Side chains at the interface of a minibinder and ribosomal protein L7

The target is 50S ribosomal protein L7 from a bacterium of the FCB group, possibly a single domain of it. Its binding site is made largely of loops, with helix and strand residues alongside, and it offers exposed backbone, several arginines and some nonpolar surface.

Target sequence: MKSRGTPVNQRNDQPSVTGLLGLGVRAGQVRGGAEAVKKSIHGGKSRLVILAGDASEGTKRSFRRLAGSRGVPVLECHTRLELGACLDRAPMAVLSISDRHLASGMLKKASPEGND

Starting binder, a helical design of 93 residues: SPAKKEEEEFKRDLAKFLKKNPKYLKEVKKLPPDVLKLFIYLQLSLTDDPDFAVTKKMMKKLKKRAKVKKPVDDKKLIKFARKMNKEYLKWLQ

Modelled complex:
């Protein structure tokens, strides 16, 4: 049973990357799709790039290079279906997060050691 | 919504491409409205990731979102969508 007061001694009780992504979408802090993400990176507005795990290798390589050239971290998670669904859109390979606090929170959730 | 505006921009660019490509425009005009919506979702996904695998699960989700009511020959539609998208991507460059 899940409640709003659940103790934090269970790692799975904390908001997941999916939950943080939902918050970002509602706040207008998420852009989706290759062209929108490229624009966000080039404009200096991207704080994190999310790549779907099932995106093609060419697309993953392209965005890792682009994001890396601008110092934007990359997180590979979820599927194209899941990323599209969070925006109520068709499946897509890539998202950009424009809020630095949200991006930091997502990176911490993806860390296997729970970065302090 | 920023995501909705990005989809609208894509539709405008696709329309410009179709105006300059009467063969594809003719075929696209034959699509019923619900199938056209599905086709646009396929074009958006292919533009996003040209080599992505269009699985049965993905088609089922796209059909639900487009509220497709008519039977669709999935293989034929996907093949057409990929063929047109290759030309669309060249046109964007």

All structures and binding outcomes here are computational predictions, and none comes from an experiment. Each round makes one substitution in the incumbent, the best design so far, and compares the two.

Binder D48, in helix 3, hydrogen-bonds to the backbone of target A34 and A93 and rests against M92 and A93. Is D48S worth making? Probably not, since binding is predicted to fall. The variant has no reliable placement on the target, perhaps because serine is too short to bridge the two stretches of backbone.

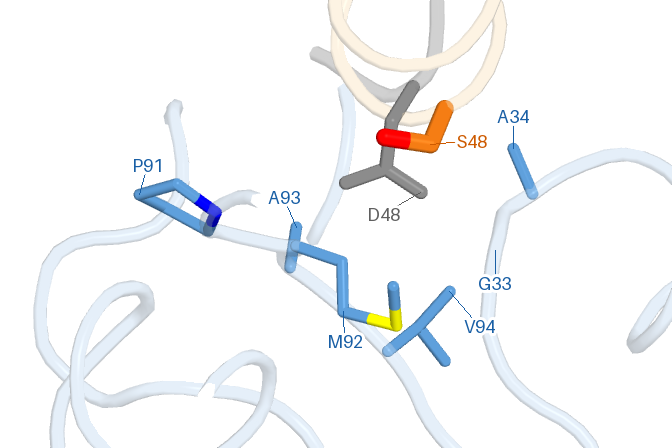
D48S near target A34, M92 and A93, with the old side chain gray, the new one orange and target residues blue. Only one of the repeated predictions is pictured each time, with dashes for its possible hydrogen bonds; the text counts only contacts that most of the models share.

Binder M58, in helix 4, lies against target L81 and P91. Does M58Y tend to improve or spoil binding? It is predicted to spoil it, and no dependable bound arrangement emerges. A rigid ring may fit this nonpolar patch less well than flexible methionine.

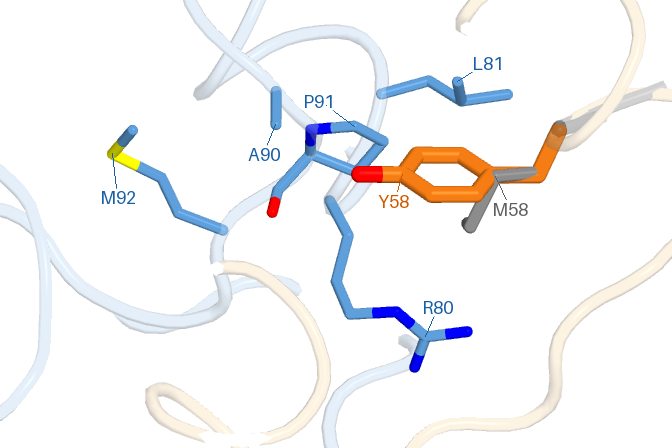
M58Y laid onto the earlier design's pose, near target L81 and P91.

Would D48N, replacing the binder aspartate that bonds to the backbone of target A34 and A93, disrupt binding? Yes, predicted binding weakens, and the docking becomes uncertain. Asparagine has a similar size but no charge, which suggests that the charge helps in this particular design.

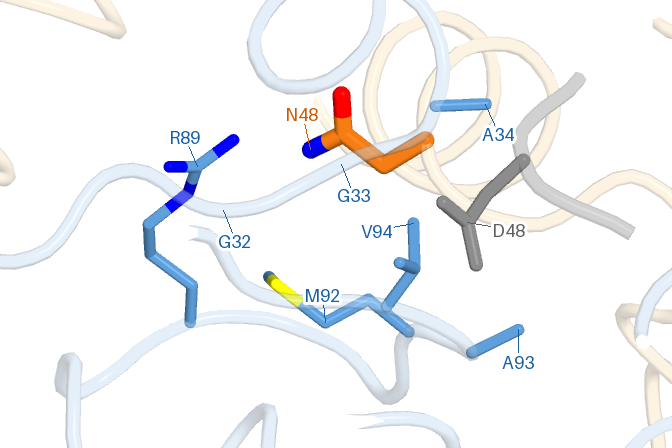
D48N near target A34, R89, M92 and A93.

Binder T47, in helix 3, has no consistent contact with the target. Does T47F leave the target bound more firmly than the incumbent does? No, less firmly, according to the prediction. With no trustworthy model of the new complex, the contacts do not explain why.

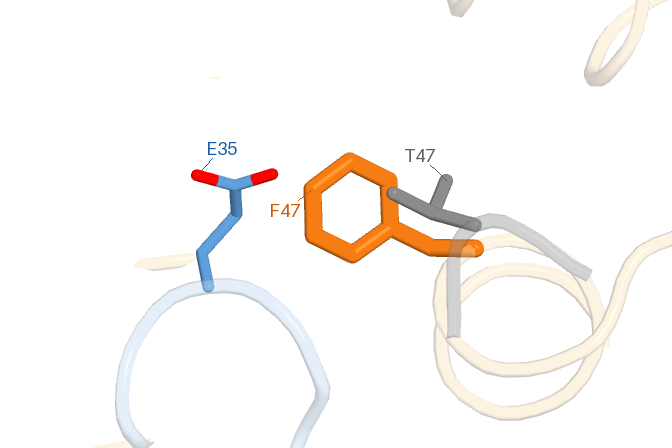
T47F near target E35.

Is it worth trying D48Y, which puts an aromatic ring where the binder aspartate meets target A34, M92 and A93? Probably not, as binding is expected to drop. The variant finds no convincing position, and tyrosine is plausibly too large to sit so near the target backbone.

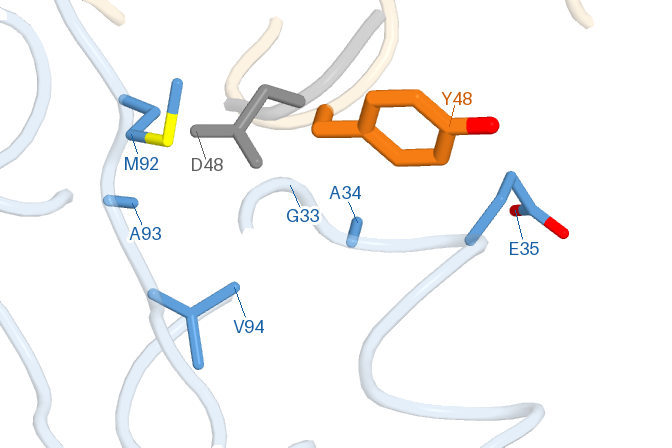
D48Y overlaid on the earlier design's pose, beside target A34, M92 and A93.

Binder Y41, in helix 3, leans on target A90. Does Y41R help or harm binding? It harms computed binding and leaves the bound geometry unclear, so the starting design remains the incumbent. One possible cause is repulsion between the new arginine and nearby target R89.

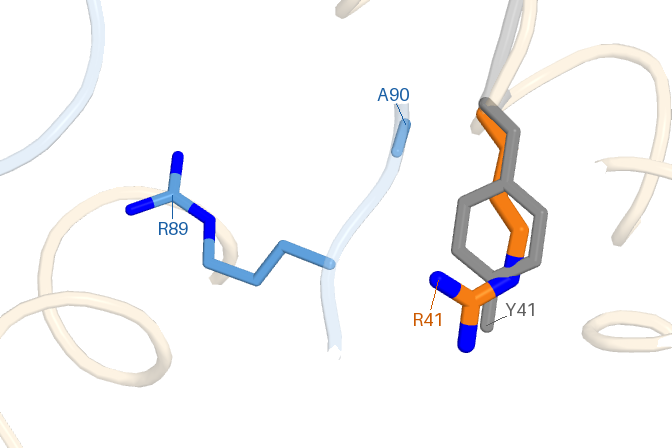
Y41R laid onto the earlier design's pose, near target R89 and A90.

Binder K61, in helix 4, sits against target L81. Would K61A disrupt binding? No, it enhances predicted binding, and K61A is carried forward. The alanine only grazes L81, and a hydrogen bond from the backbone of binder A53 to target R80 disappears. These contacts do not explain the gain, though shedding a positive charge may suit an arginine-rich site.

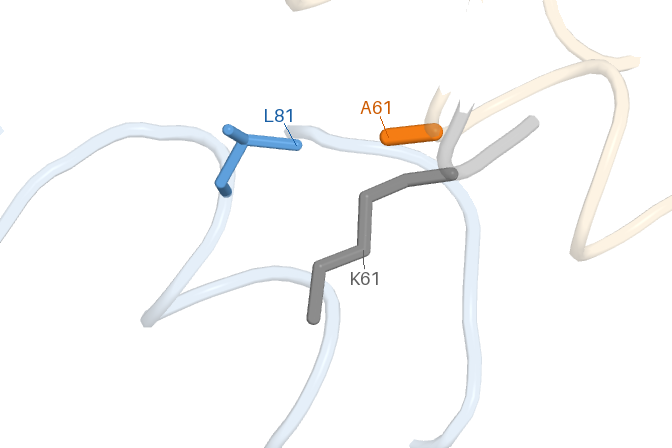
K61A beside target L81.

Binder D49, in the loop after helix 3, hydrogen-bonds to target S56 and T59, nestles against A93 and forms a salt bridge with R80. Does D49Y hold the target more firmly than the incumbent? No, far less firmly in the prediction, with no well-defined complex. Tyrosine probably crowds this polar pocket, and it cannot supply the charge.

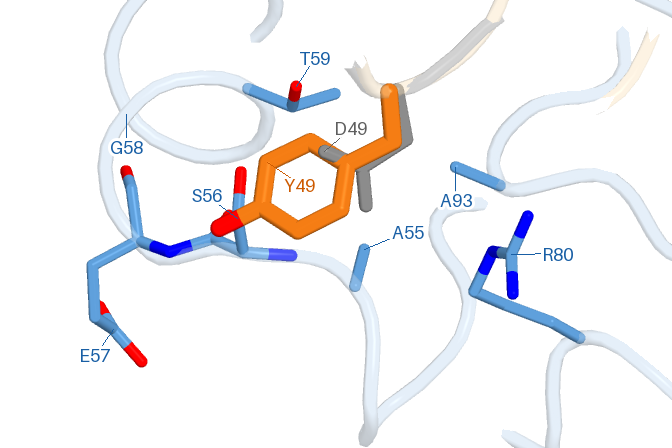
D49Y overlaid on the earlier design's pose, among target S56, T59 and R80.

Is D49S worthwhile, with a small polar residue replacing the binder's link to target S56, T59 and R80? Probably not, because a large loss of binding is predicted. The variant cannot be placed with any certainty. Since serine adds no bulk, the loss suggests that aspartate's charge and reach matter in themselves.

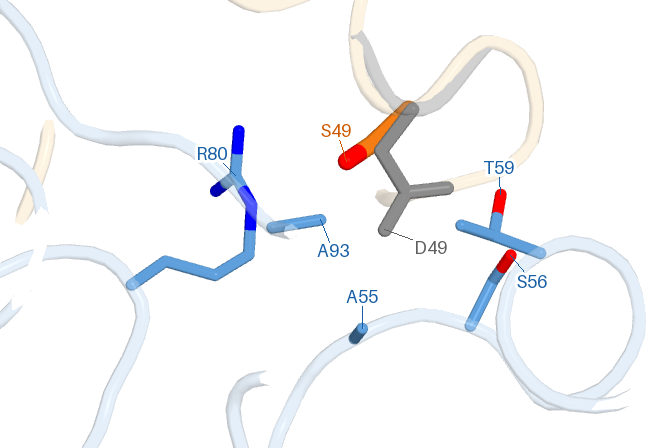
D49S laid onto the earlier design's pose, among target S56, T59 and R80.

Binder D51, in the same loop, only brushes target S56. Does D51V improve or spoil binding? It is predicted to spoil it badly, and no reliable docking results. So faint a contact cannot account for this. Valine, nonpolar and branched close to the backbone, may disturb the loop that presents binder D49.

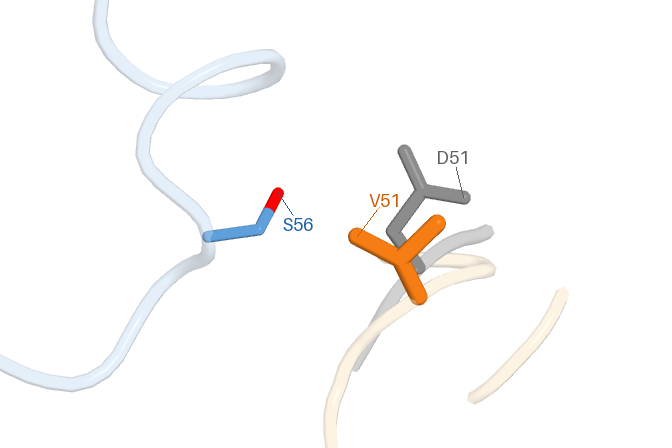
D51V near target S56.

Binder P2, at the start of helix 1, touches target G28 and R31. Would P2I disrupt binding? No, modelled binding looks about the same, and the incumbent keeps its proline. Isoleucine hardly meets R31, while binder A61 settles against target L81. The proline's contacts may contribute little.

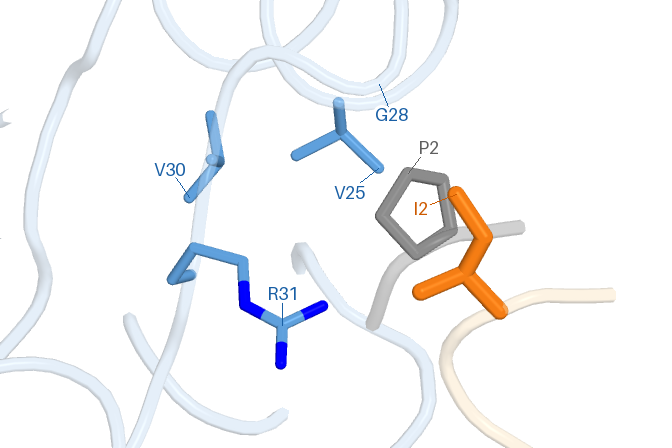
P2I near target G28, V30 and R31.

Binder L44, in helix 3, makes only glancing contact with target R89. Does L44E leave the target more firmly bound? Yes, the predicted hold is far firmer, and the incumbent becomes L44E/K61A. The glutamate forms a salt bridge with R89 and lies against target A90. Binder S45 and A61 gain packing against target P91 and L81 respectively, while binder M58 loses its contact with L81. The new charge pair is the likeliest source of the gain.

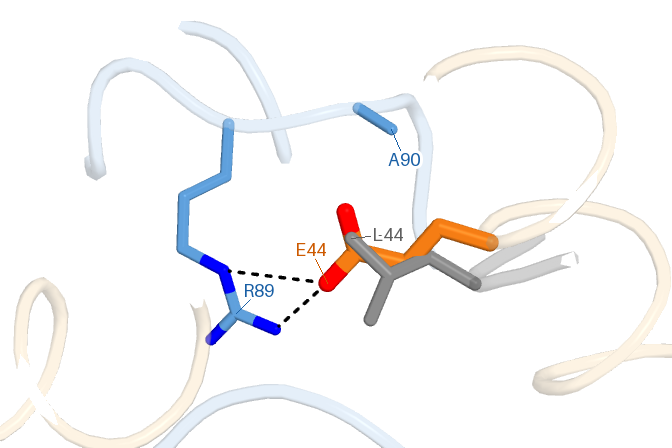
L44E beside target R89 and A90.

With E44 in place, binder D49 still engages target S56, T59, R80 and A93. Is D49Y worth making in this setting? Probably not, as predicted binding again falls steeply and the binder's position is unresolved. The added salt bridge apparently cannot stand in for the D49 network.

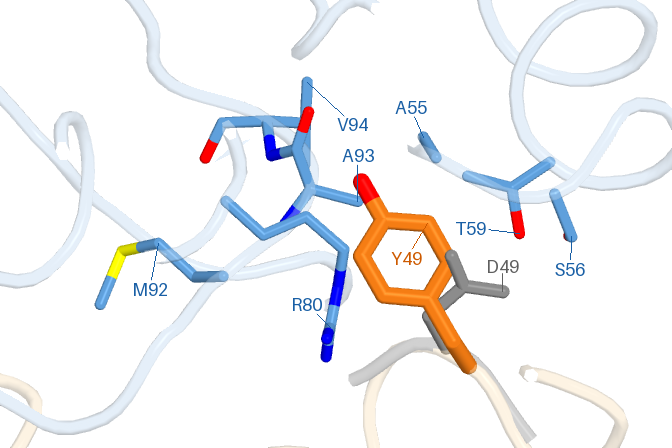
D49Y overlaid on the earlier design's pose, near target S56, T59, R80 and A93.

Does D49H, which offers a smaller ring in place of the binder aspartate bonded to target S56, T59 and R80, help or harm binding? It greatly harms computed binding, and no credible complex emerges. Histidine can form hydrogen bonds, but this pocket seems to need a compact, negatively charged group.

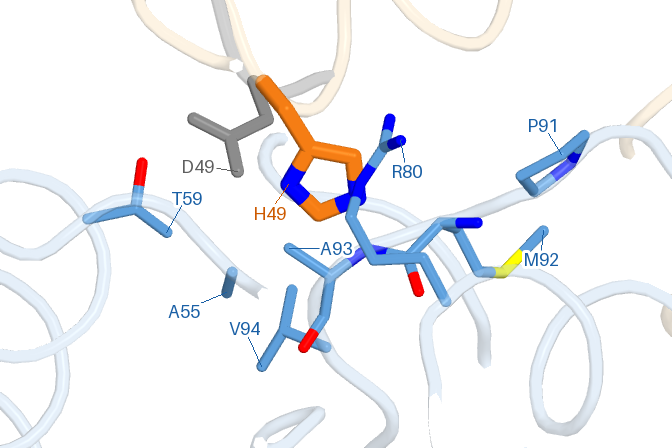
D49H laid onto the earlier design's pose, near target T59, R80 and A93.

In the present incumbent, binder D48 bonds to the backbone of target A34 and A93 and touches M92. Would D48N disrupt binding here? No, predicted binding looks undisturbed, and D48 stays. Asparagine keeps the bond to A34 and contacts target G33 but loses the bond to A93, while binder E44 gains contact with target M92. The same substitution hurt the starting design, so the L44E/K61A interface may be better able to spare this charge.

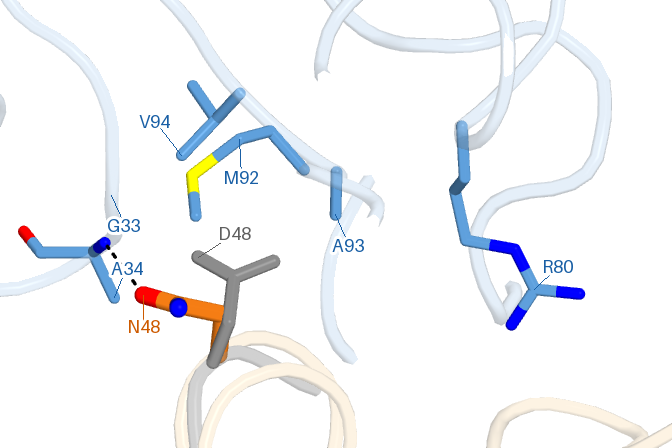
D48N near target G33, A34, M92 and A93.

Binder Y41 still rests on target A90. Does Y41G give a firmer hold than the incumbent? Yes, a firmer one is predicted, making Y41G/L44E/K61A the incumbent. Glycine scarcely reaches A90. Binder D48 and D49 gain packing against target A93 and T59 respectively, while binder E44 and S45 lose theirs against target A90 and P91. Removing bulk, which arginine did not do, may let the aspartates seat more closely.

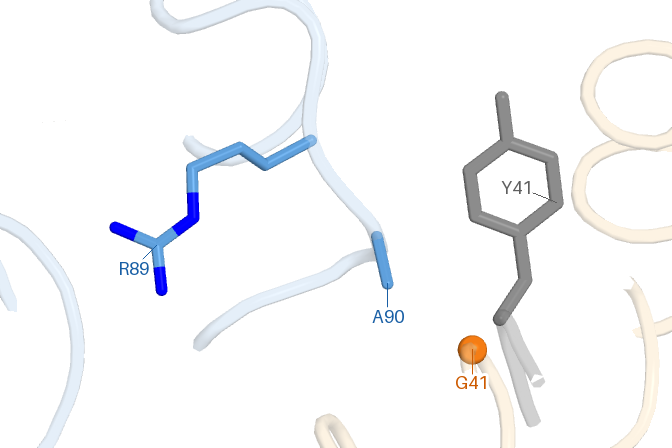
Y41G beside target R89 and A90.

Binder E6, in helix 1, forms salt bridges with target R31 and R89, bonds to the backbone of G32 and touches A36. Is E6W worth making? Probably not, since binding is predicted to decline. Tryptophan only lies against R89, and binder P2, A3 and E7 lose their respective contacts with target G28, L87 and R89. The glutamate, which is retained, probably pins this helix to the site.

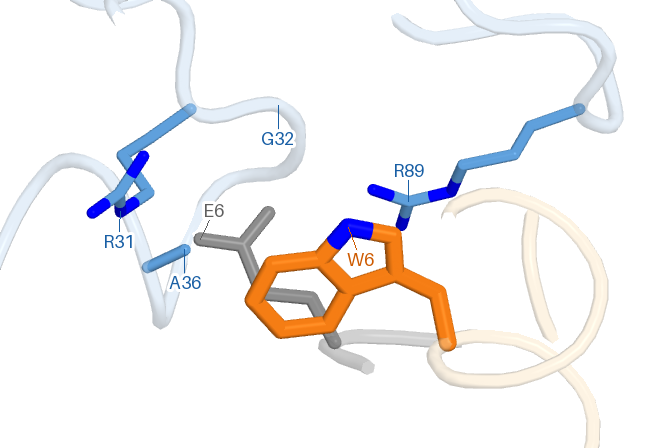
E6W among target R31, G32, A36 and R89.

Binder F52, in the loop, lies against target R80. Does F52G tend to improve or spoil binding? It is predicted to improve it, and F52G joins the incumbent. Glycine just skims target S56 and R80, and packing is lost between binder D49 and target T59 and between binder K57 and target L81. The contacts leave the gain unexplained, although glycine may let the loop adopt a less strained shape.

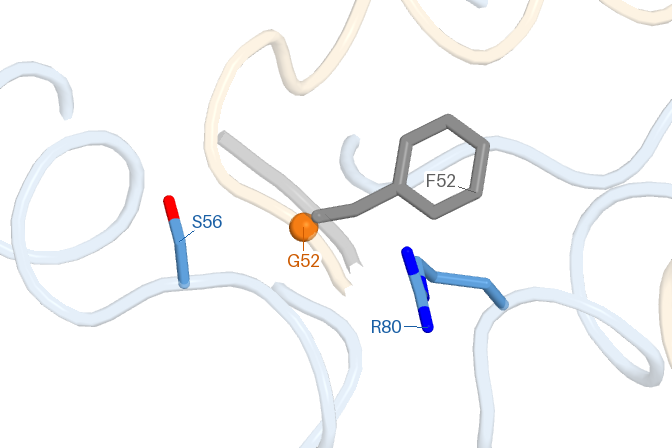
F52G near target S56 and R80.

Binder D51 remains at the fringe of the interface, just brushing target S56. Would reversing its charge with D51K disrupt binding? No, little change is expected, and the incumbent stands. Lysine touches S56 just as lightly. This suggests that the trouble with valine lies in its shape or nonpolar character more than in the missing negative charge, though the two were tried in different designs.

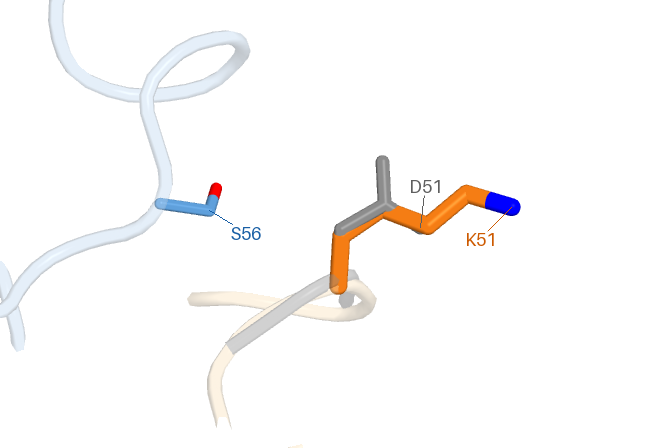
D51K near target S56.

The best design overall is Y41G/L44E/F52G/K61A, which has a confidently modelled interface and is predicted to bind far better than the start.

Final sequence: SPAKKEEEEFKRDLAKFLKKNPKYLKEVKKLPPDVLKLFIGLQESLTDDPDGAVTKKMMKALKKRAKVKKPVDDKKLIKFARKMNKEYLKWLQ

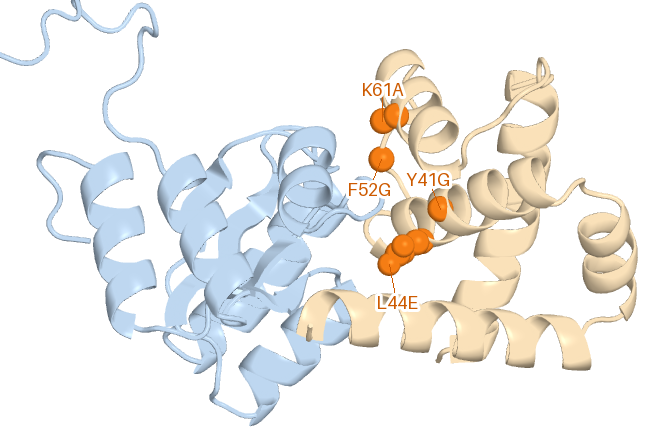
The whole final complex, with the target pale blue, the binder pale orange and the side chains that differ from the start as orange spheres.

The predictions favor a binder that meets this target's arginines with well-placed acidic side chains. Binder D49 is the most sensitive of these: it pairs with target R80 and bonds to S56 and T59, and tyrosine, serine and histidine all bring large predicted losses. Binder E6 spans target R31 and R89, and binder E44 gives R89 another partner. Binder position 48 suits a short polar group that bonds to target backbone, preferably aspartate, since asparagine is tolerated only in an improved design.

Around these, binder M58, A61 and L62 cover target L81, A90 and P91. Binder S45 bonds to the backbone of target P91, and binder R65 pairs with target D88, although positions 45, 62 and 65 were never varied.

The predictions also favor small residues in places: glycine at binder positions 41 and 52, and alanine at 61. They argue against arginine at 41, valine at 51, and the aromatic replacements tried at 6, 47, 48, 49 and 58. At this site, modelled binding benefits more from matched charges and backbone hydrogen bonds than from added bulk.